A methionine, the second of two in a row, sits in a loop at the site this antibody Fv is designed to cover, along with a strand of mixed polar and hydrophobic residues and several helical lysines. The target is an archaeal thioredoxin-like fold domain-containing protein.

Target sequence: MKIEVFHSDPPCKKCQKSSEIAKKVAEEFEDITVEDFGPNDGRFDELGIMMTPTTVIEEQILKQGGVPREEEVRKAIQKFKGD

Starting design: VH: DVQLQESGPSLVKPSQTLSLTCSVTGDPESIFLWSWIRKFPGNRLEYMGFVSDKGTIFYNPSLKSRISITRDTSKNQYYLDLNSVTTEDTATYYCANNFGEYWGQGTLVTVSA VL: DIVLTQSPATLSVTPGNSVSLSCRASQSVRHFLHWYQQKSHESPRLLIKYAIFLESGIPSRFSGSGSGTDFTLSINSVETEDFGMYFCQQNKTYNWTFGGGTKLEIK

Computed backbone of the complex, before any changes:
Amino acid sequence: MKIEVFHSDPPCKKCQKSSEIAKKVAEEFEDITVEDFGPNDGRFDELGIMMTPTTVIEEQILKQGGVPREEEVRKAIQKFKGD
Amino acid sequence: DVQLQESGPSLVKPSQTLSLTCSVTGDPESIFLWSWIRKFPGNRLEYMGFVSDKGTIFYNPSLKSRISITRDTSKNQYYLDLNSVTTEDTATYYCANNFGEYWGQGTLVTVSA
Amino acid sequence: DIVLTQSPATLSVTPGNSVSLSCRASQSVRHFLHWYQQKSHESPRLLIKYAIFLESGIPSRFSGSGSGTDFTLSINSVETEDFGMYFCQQNKTYNWTFGGGTKLEIK
């Protein structure tokens, strides 16, 4: 399972916090990869991302423009794992 | 959490400027987008525009020449100015944040002579 | 402008039954589609964000599906507190638009 965090260049304060939250929550589960992307990675256009930070799980936007709550990330992971 | 409260006049005369304030309390650091939405009689919702924390501004093209949205970060407030109002601008006005995660209670503004 | 067409305009249902509400976009909005509930004399309340993600504090009887141009809000076992207006909204472009709404009422 992949979580992607999209940030400004250089990463903004909210961008750093989003990455930290995603990595922290991912540790509660098995087989979760968390990757960070900057605006020059082309991945922004592939997913239609307009604002940073943006958190994506399994190619679905979870939160755009702000920091997700830990519970939001946890519930999203649980949704894709199928319980 | 974030709380929003609209304030301003409930009655405005035609041709005047409608000016509203949204006061934001709670967790202002979680906010990245400041917007105004209105609901007309008959349950039609219209998105009026936004300002982002990155400085992006967008106004609904139907309102572009009449609308201004501004912020005062020192007061945790943002504002709507709608110029040259008519009776067709009668609506309930809402401030909202972050793609609609947080909404104010709404304020009814009537435009009447 | 991206036009969102909601159907039906009114839906009458007996509490305990399940319903599905439709939202169709005039062009693809990918996953940038959100659902709101508005009860009488209340502010809109976000239910579903990005087509499928349930907002915090929203009962699990609500679910969303779809992508592109066709979207569905489902309510399993409708409760009396669920009656009111339901709106879809897109933010694929900066010119954000709402659907015309579906009124959910007691049969």
């Amino acid at each position: 399972m992949k979580i992607e965090v999209f940030h400004s260049d250089p990463p903004c304060k909210k961008c750093q916090k989003s990455s930290e939250i995603a990595k922290k929550v991912a540790e509660e589960f098995e087989d979760i990869t968390v990757e960070d992307f900057g605006p020059n990675d082309g991945r922004f256009d592939e997913l239609g991302i307009m604002m940073t930070p943006t958190t994506v799980i399994e190619e679905q936007i979870l939160k755009q423009g702000g920091v997700p709550r830990e519970e939001e990330v946890r519930k999203a992971i649980q949704k894709f794992k199928g319980d | 959490d974030v709380q929003l409260q609209e304030s301003g006049p409930s009655l405005v005369k035609p041709s005047q400027t409608l000016s509203l304030t949204c006061s934001v309390t709670g967790d202002p650091e979680s906010i990245f987008l400041w917007s105004w939405i209105r609901k007309f009689p008959g349950n039609r919702l219209e998105y009026m525009g936004f300002v982002s924390d990155k400085g992006t501004i967008f106004y609904n093209p139907s309102l572009k020449s009449r609308i201004s949205i501004t912020r005062d970060t020192s007061k945790n407030q943002y504002y709507l100015d709608l110029n040259s109002v008519t009776t067709e601008d009668t609506a309930t006005y809402y401030c909202a944040n972050n793609f609609g995660e947080y909404w104010g209670q709404g304020t009814l503004v009537t435009v009447s002579a | 402008d991206i036009v969102l067409t909601q159907s039906p305009a009114t839906l009458s249902v007996t509490p305990g039954n399940s319903v599905s509400l439709s939202c169709r976009a005039s062009q693809s909005v990918r996953h940038f589609l959100h659902w709101y509930q508005q009860k009488s004399h209340e502010s809109p309340r976000l239910l579903i964000k990005y087509a499928i993600f349930l907002e915090s504090g929203i009962p699990s009887r609500f679910s969303g599906s779809g992508s592109g141009t066709d979207f569905t809000l489902s309510i399993n076992s409708v409760e009396t507190e669920d009656f009111g207006m339901y709106f879809c909204q897109q933010n694929k472009t900066y010119n954000w638009t709402f659907g015309g709404g579906t009124k959910l009422e007691i049969k």

All structures and binding outcomes here are computational estimates, and none has been measured. Binder residues are marked heavy or light, and residues with no chain label belong to the target. Numbering runs sequentially along each chain and follows no antibody scheme. Each trial is compared with the parent, the best design up to that point.

Trial 1. What light Tyr50→Arg does to predicted binding is weaken it greatly. The tyrosine, in CDR-L2, lies against Ile61 and Leu62 on the target strand, whereas the arginine variant cannot be placed reliably. A flexible, charged side chain is probably a poor substitute for a ring on this hydrophobic patch.

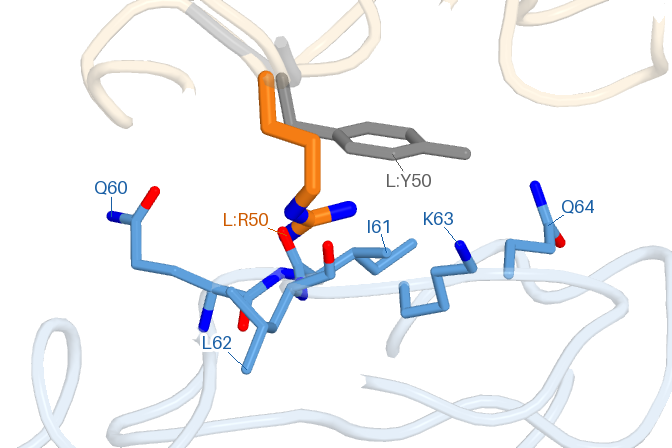
Light Tyr50→Arg beside target Gln60 to Gln64, with the old side chain gray, the new one orange and target residues blue. Here and below, any dashes link polar atoms that lie close in one sampled model; the text goes by what most predictions agree on, which may be fewer bonds.

Trial 2. Within the binder, the light Ile52→Tyr and light Asn91→Lys changes sharply decrease predicted affinity. In the parent, the CDR-L2 isoleucine rests against Gln60 and Lys79, and the CDR-L3 asparagine just grazes Met50. No dependable arrangement emerges for the variant, and the added bulk and added charge cannot be judged separately.

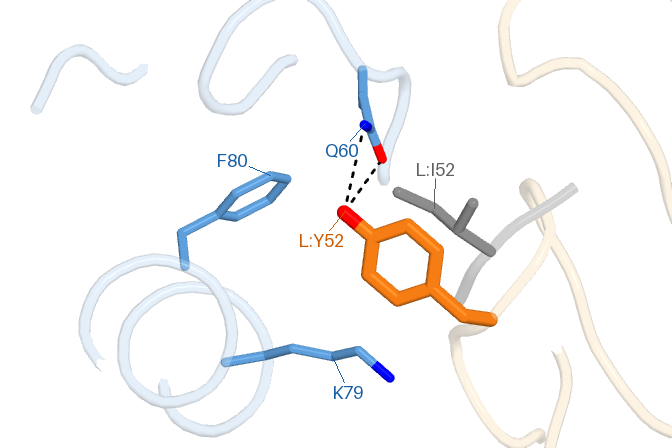
Light Ile52→Tyr with target Gln60, Lys79 and Phe80.

Trial 3. The pair heavy Ile31→Thr and light Tyr50→Phe is predicted to outperform the parent. The threonine, in CDR-H1, keeps a backbone hydrogen bond to Lys14. The phenylalanine lacks the hydroxyl but still covers Ile61 and Leu62, and it adds Gln64.

Heavy Glu29 also gains a salt bridge to Lys17 and a backbone hydrogen bond with Val67, while heavy Phe32 loses Gly66 and heavy Phe99 loses Met51. A better seating of CDR-H1 may explain the gain, though neither change can take the credit alone. Both are carried forward.

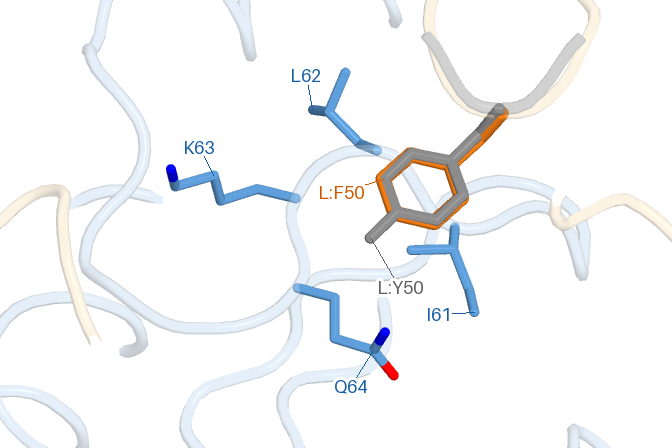
Light Tyr50→Phe with target Ile61, Leu62, Lys63 and Gln64.

Trial 4. With light Asn91→Asp introduced, predicted affinity falls steeply. The asparagine only brushes Met50 and Gln64, and the variant has no trustworthy pose to inspect. Since aspartate is nearly the same shape, the likely cost is a negative charge in a partly enclosed spot.

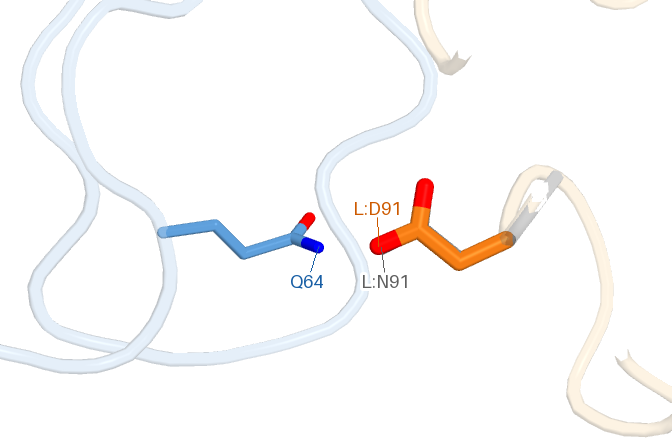
Light Asn91→Asp with target Gln64.

Trial 5. Assessed with heavy Asp53→Tyr, the binder is predicted to underperform the parent by a wide margin. The CDR-H2 aspartate forms a salt bridge with Lys14, while the tyrosine finds no lasting partner. Heavy Glu29 loses its hold on Lys17 too, which suggests that one charge pair helps position the other along this helix.

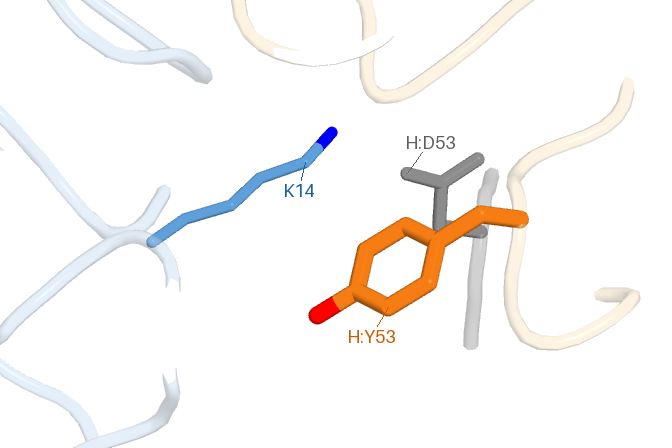
Heavy Asp53→Tyr with target Lys14.

Trial 6. What heavy Phe32→Met does to modelled binding is strengthen it greatly. The CDR-H1 ring touches Met51 and Gly65, whereas methionine lies against Lys14, Pro53 and Gly65. Heavy Asp1, in the framework, also gains a salt bridge to Arg69. A slimmer side chain plausibly settles among these target loops more easily than a rigid ring. The change is carried forward.

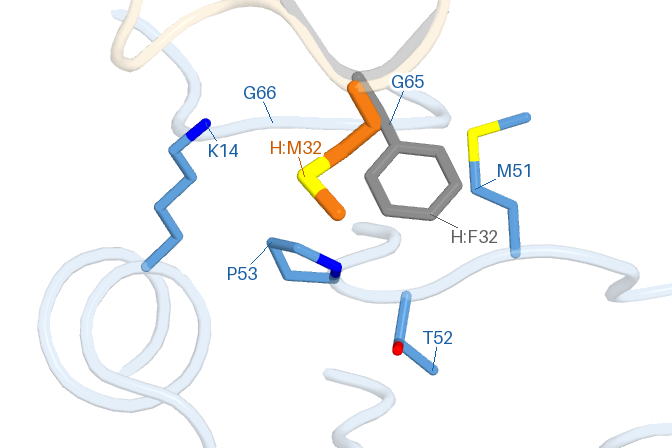
Heavy Phe32→Met with target Lys14, Met51, Pro53 and Gly65.

Trial 7. The light Phe53→Leu change decreases the binder's predicted affinity. This CDR-L2 ring spans Ile57, Gln60, Ile61 and Leu62 on the strands and Ala76, Lys79 and Phe80 on a helix. Leucine reaches only Gln60 and Leu62, and neighbouring light residues lose contacts as well. It seems too small for the pocket, and a new hydrogen bond from light Asn91 to Gln64 does not make up the difference.

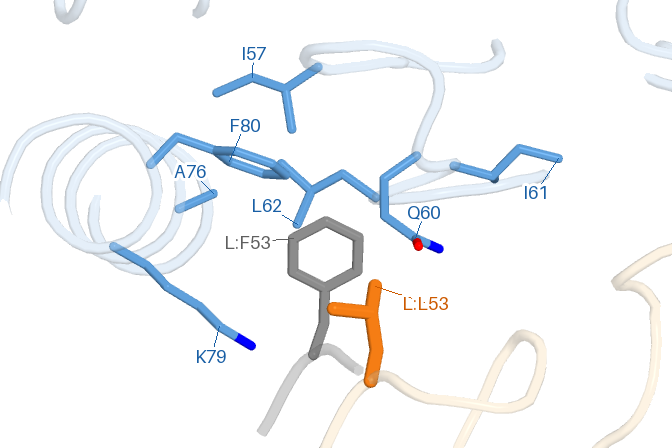
Light Phe53→Leu with target Ile57, Gln60 to Leu62, Ala76, Lys79 and Phe80.

Trial 8. The pair light Ile52→Leu and light Asn91→Tyr stands far below the parent in the predictions. The original residues touch Lys79 and skim Gln64, respectively, and the variant yields no reliable complex. Crowding by the tyrosine is plausible, but the altered branching of the leucine could also contribute.

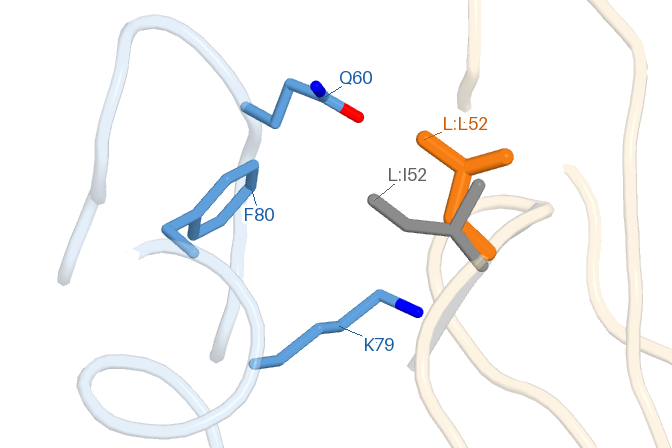
Light Ile52→Leu with target Gln60, Lys79 and Phe80.

Trial 9. With heavy Met32→Val introduced, computed affinity holds about steady. Valine keeps Gly65 but gives up Lys14 and Pro53, so those contacts appear dispensable. The gain in trial 6 may therefore owe more to removing the ring than to methionine's reach. The parent keeps methionine.

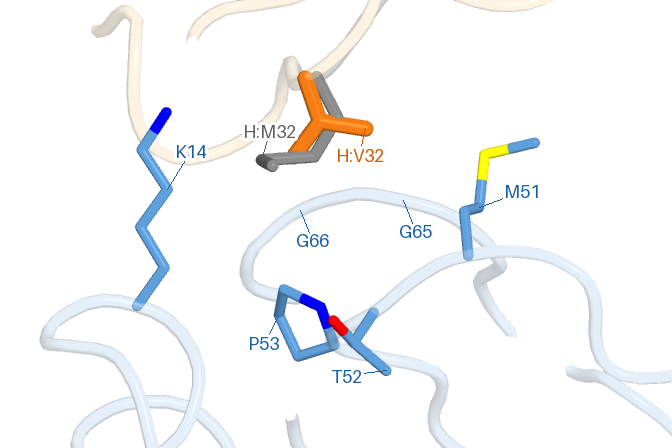
Heavy Met32→Val with target Lys14, Met51, Pro53 and Gly65.

Trial 10. Assessed with heavy Tyr102→Phe, the binder is expected to perform like the parent. The CDR-H3 tyrosine has only a glancing contact with Arg69, which phenylalanine drops, so the hydroxyl seems to matter little. Elsewhere, light His31 gains a hydrogen bond to Gln60 and the backbone of heavy Pro28 loses one to Lys14. The change is not kept.

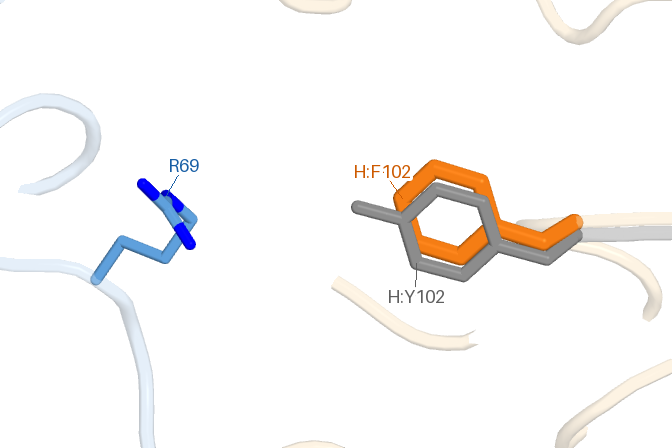
Heavy Tyr102→Phe with target Arg69.

Trial 11. What light Ser56→Thr does to predicted binding is leave it much as it is. The CDR-L2 serine scarcely reaches Glu71, and threonine makes no persistent contact. An extra methyl group at the rim probably has little to act on, and serine stays.

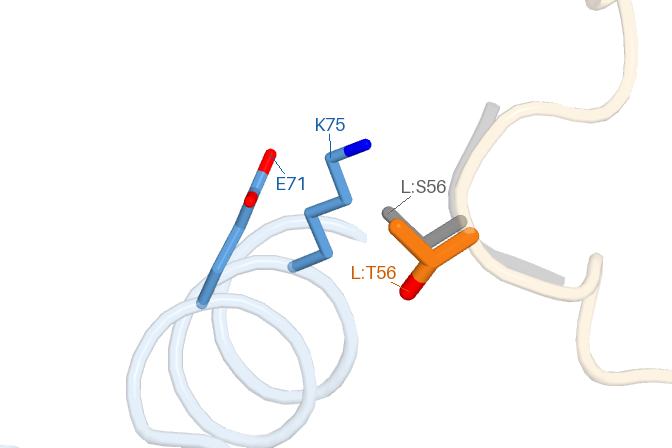
Light Ser56→Thr with target Glu71 and Lys75.

Trial 12. Within the binder, the heavy Glu101→Asp change greatly decreases predicted affinity. The CDR-H3 glutamate forms a salt bridge with Lys63 on the strand, and the variant cannot be positioned with confidence. Aspartate keeps the charge but is one methylene shorter, which suggests that this pairing depends on reach.

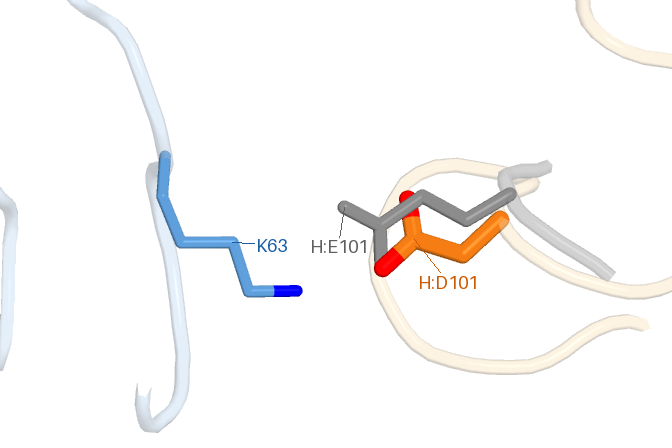
Heavy Glu101→Asp with target Lys63.

Trial 13. The change heavy Leu33→Met roughly matches the parent in the predictions. Both side chains lean on Met51 from CDR-H1, so this contact appears content with either medium-sized hydrophobic residue. Leucine is retained.

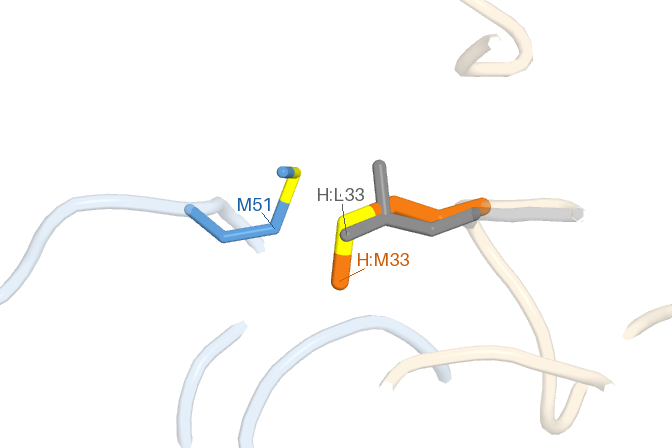
Heavy Leu33→Met with target Met51.

Trial 14. With heavy Glu101→Tyr and light Ile52→Val introduced, modelled affinity falls sharply. The first removes the acid paired with Lys63, the second shortens the side chain against Lys79, and no credible pose results. Loss of the salt bridge would agree with trial 12, although valine's share is unknown.

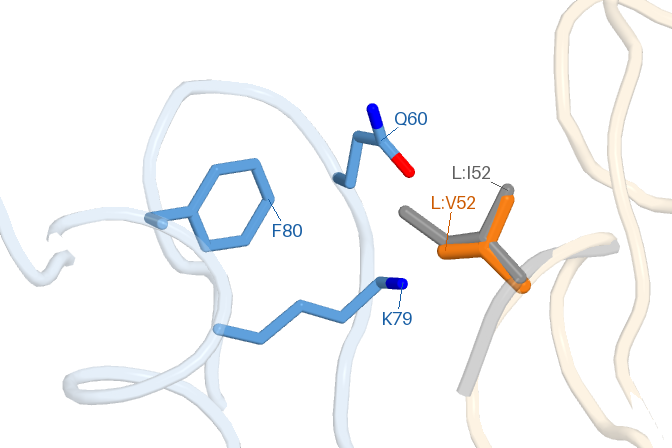
Light Ile52→Val with target Gln60, Lys79 and Phe80.

Trial 15. Assessed with heavy Glu29→Ala and light Phe50→Glu, the binder is predicted to fall far short of the parent. Alanine keeps the backbone bond with Val67 but forfeits the salt bridge to Lys17. The new glutamate touches Ile61 and hydrogen-bonds to Gln64 but leaves Leu62, whose backbone also loses its bond from light Lys49. Both the missing charge pair and an acid on a hydrophobic patch are plausible costs.

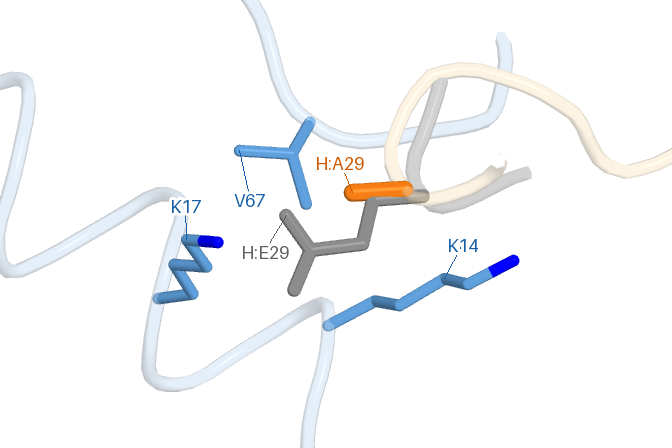
Heavy Glu29→Ala with target Lys14, Lys17 and Val67.

Trial 16. What light Phe53→Trp does to computed binding is weaken it. Tryptophan keeps most of the pocket contacts and trades packing against Ile61 for a hydrogen bond to its backbone, while light Ile52 loses Lys79. Taken with trial 7, this suggests a pocket sized for phenylalanine, with the larger ring disturbing its neighbour.

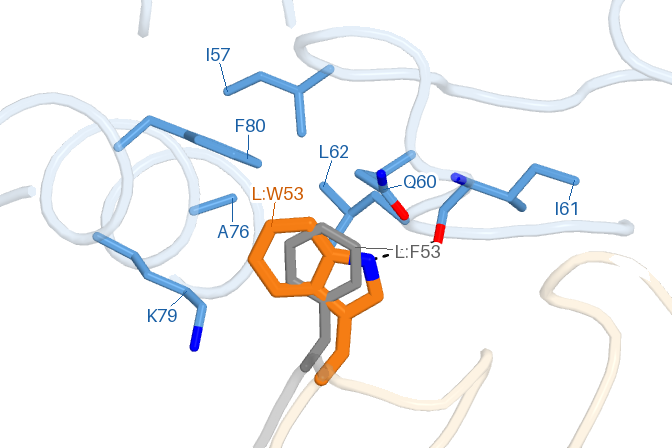
Light Phe53→Trp with target Ile57, Gln60 to Leu62, Ala76, Lys79 and Phe80.

Trial 17. Together, the heavy Met32→Phe and light Phe50→Tyr changes greatly decrease predicted affinity. Both restore starting residues. The heavy ring swaps Lys14 and Pro53 for Met51, and the tyrosine hydrogen-bonds to the Gln64 backbone. Light Phe32 loses Gly48, and light Lys49 loses its bond to Leu62. Trial 6 suggests the heavy change could account for the drop, so the hydroxyl's effect remains uncertain.

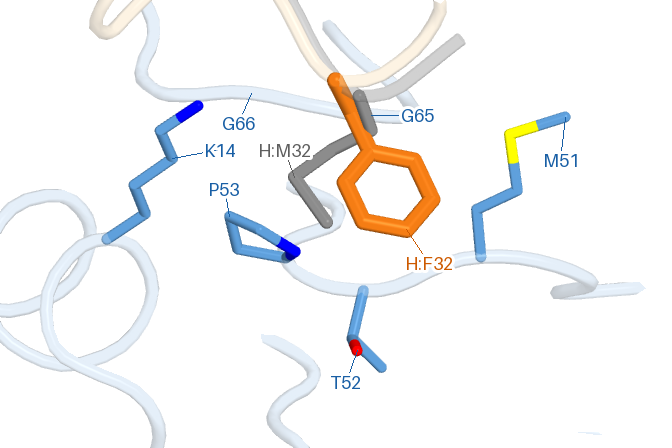
Heavy Met32→Phe with target Lys14, Met51, Pro53 and Gly65.

Trial 18. The pair heavy Thr56→Asp and light Leu54→Asn is predicted to outperform the parent. The heavy position, in CDR-H2, has no consistent target contact before or after, and the light one, in CDR-L2, loses a faint touch on Lys75. Light His31 gains a hydrogen bond to Gln60, but that bond also appears in trial 10 without a net gain, so the contacts do not explain the result. Both changes are carried forward.

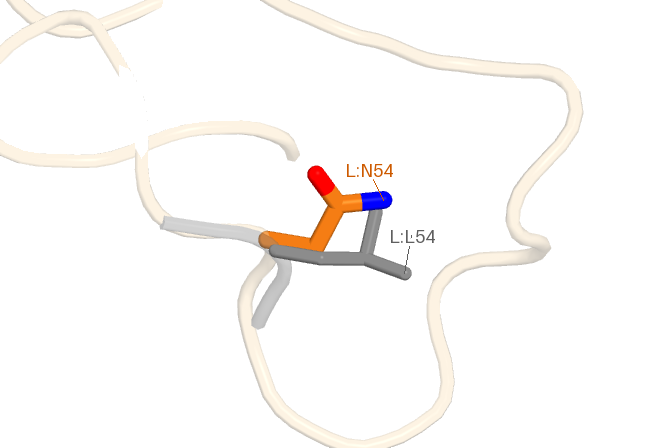
Light Leu54→Asn, with no target residue near enough to show.

The best design is that of trial 18, which is predicted to bind far better than the start and has a confidently modelled interface. It carries heavy Ile31→Thr, heavy Phe32→Met, heavy Thr56→Asp, light Tyr50→Phe and light Leu54→Asn.

Final design: VH: DVQLQESGPSLVKPSQTLSLTCSVTGDPESTMLWSWIRKFPGNRLEYMGFVSDKGDIFYNPSLKSRISITRDTSKNQYYLDLNSVTTEDTATYYCANNFGEYWGQGTLVTVSA VL: DIVLTQSPATLSVTPGNSVSLSCRASQSVRHFLHWYQQKSHESPRLLIKFAIFNESGIPSRFSGSGSGTDFTLSINSVETEDFGMYFCQQNKTYNWTFGGGTKLEIK

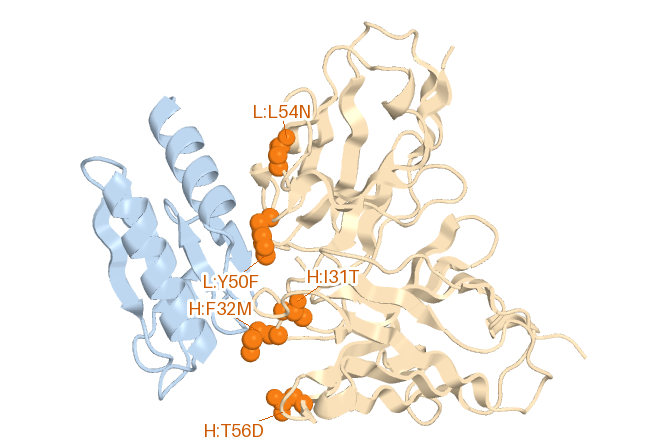
The whole final complex, with the target pale blue, the binder pale orange and side chains that differ from the start as orange spheres.

Against this target, the predictions favor aromatic packing from the light chain and acids on the heavy chain that meet the target's lysines. Light position 53 does best with phenylalanine between the strands and helix, ahead of both leucine and tryptophan. Light position 50 suits a ring over Ile61 and Leu62. Heavy position 101 appears to need the full length of glutamate to reach Lys63, while heavy Asp53 pairs with Lys14. Heavy Glu29 pairs with Lys17, though it is never changed alone.

Near the methionine loop, the predictions favor nonaromatic hydrophobic side chains: methionine or valine at heavy position 32, and leucine or methionine at heavy position 33. They disfavor phenylalanine at heavy position 32, a charge at light position 50, and shortening or removing the paired acids. Light Asn91 is best left alone, as is light Ile52, although the evidence for the latter comes only from paired changes. Conservative changes at the rim are expected to make little difference.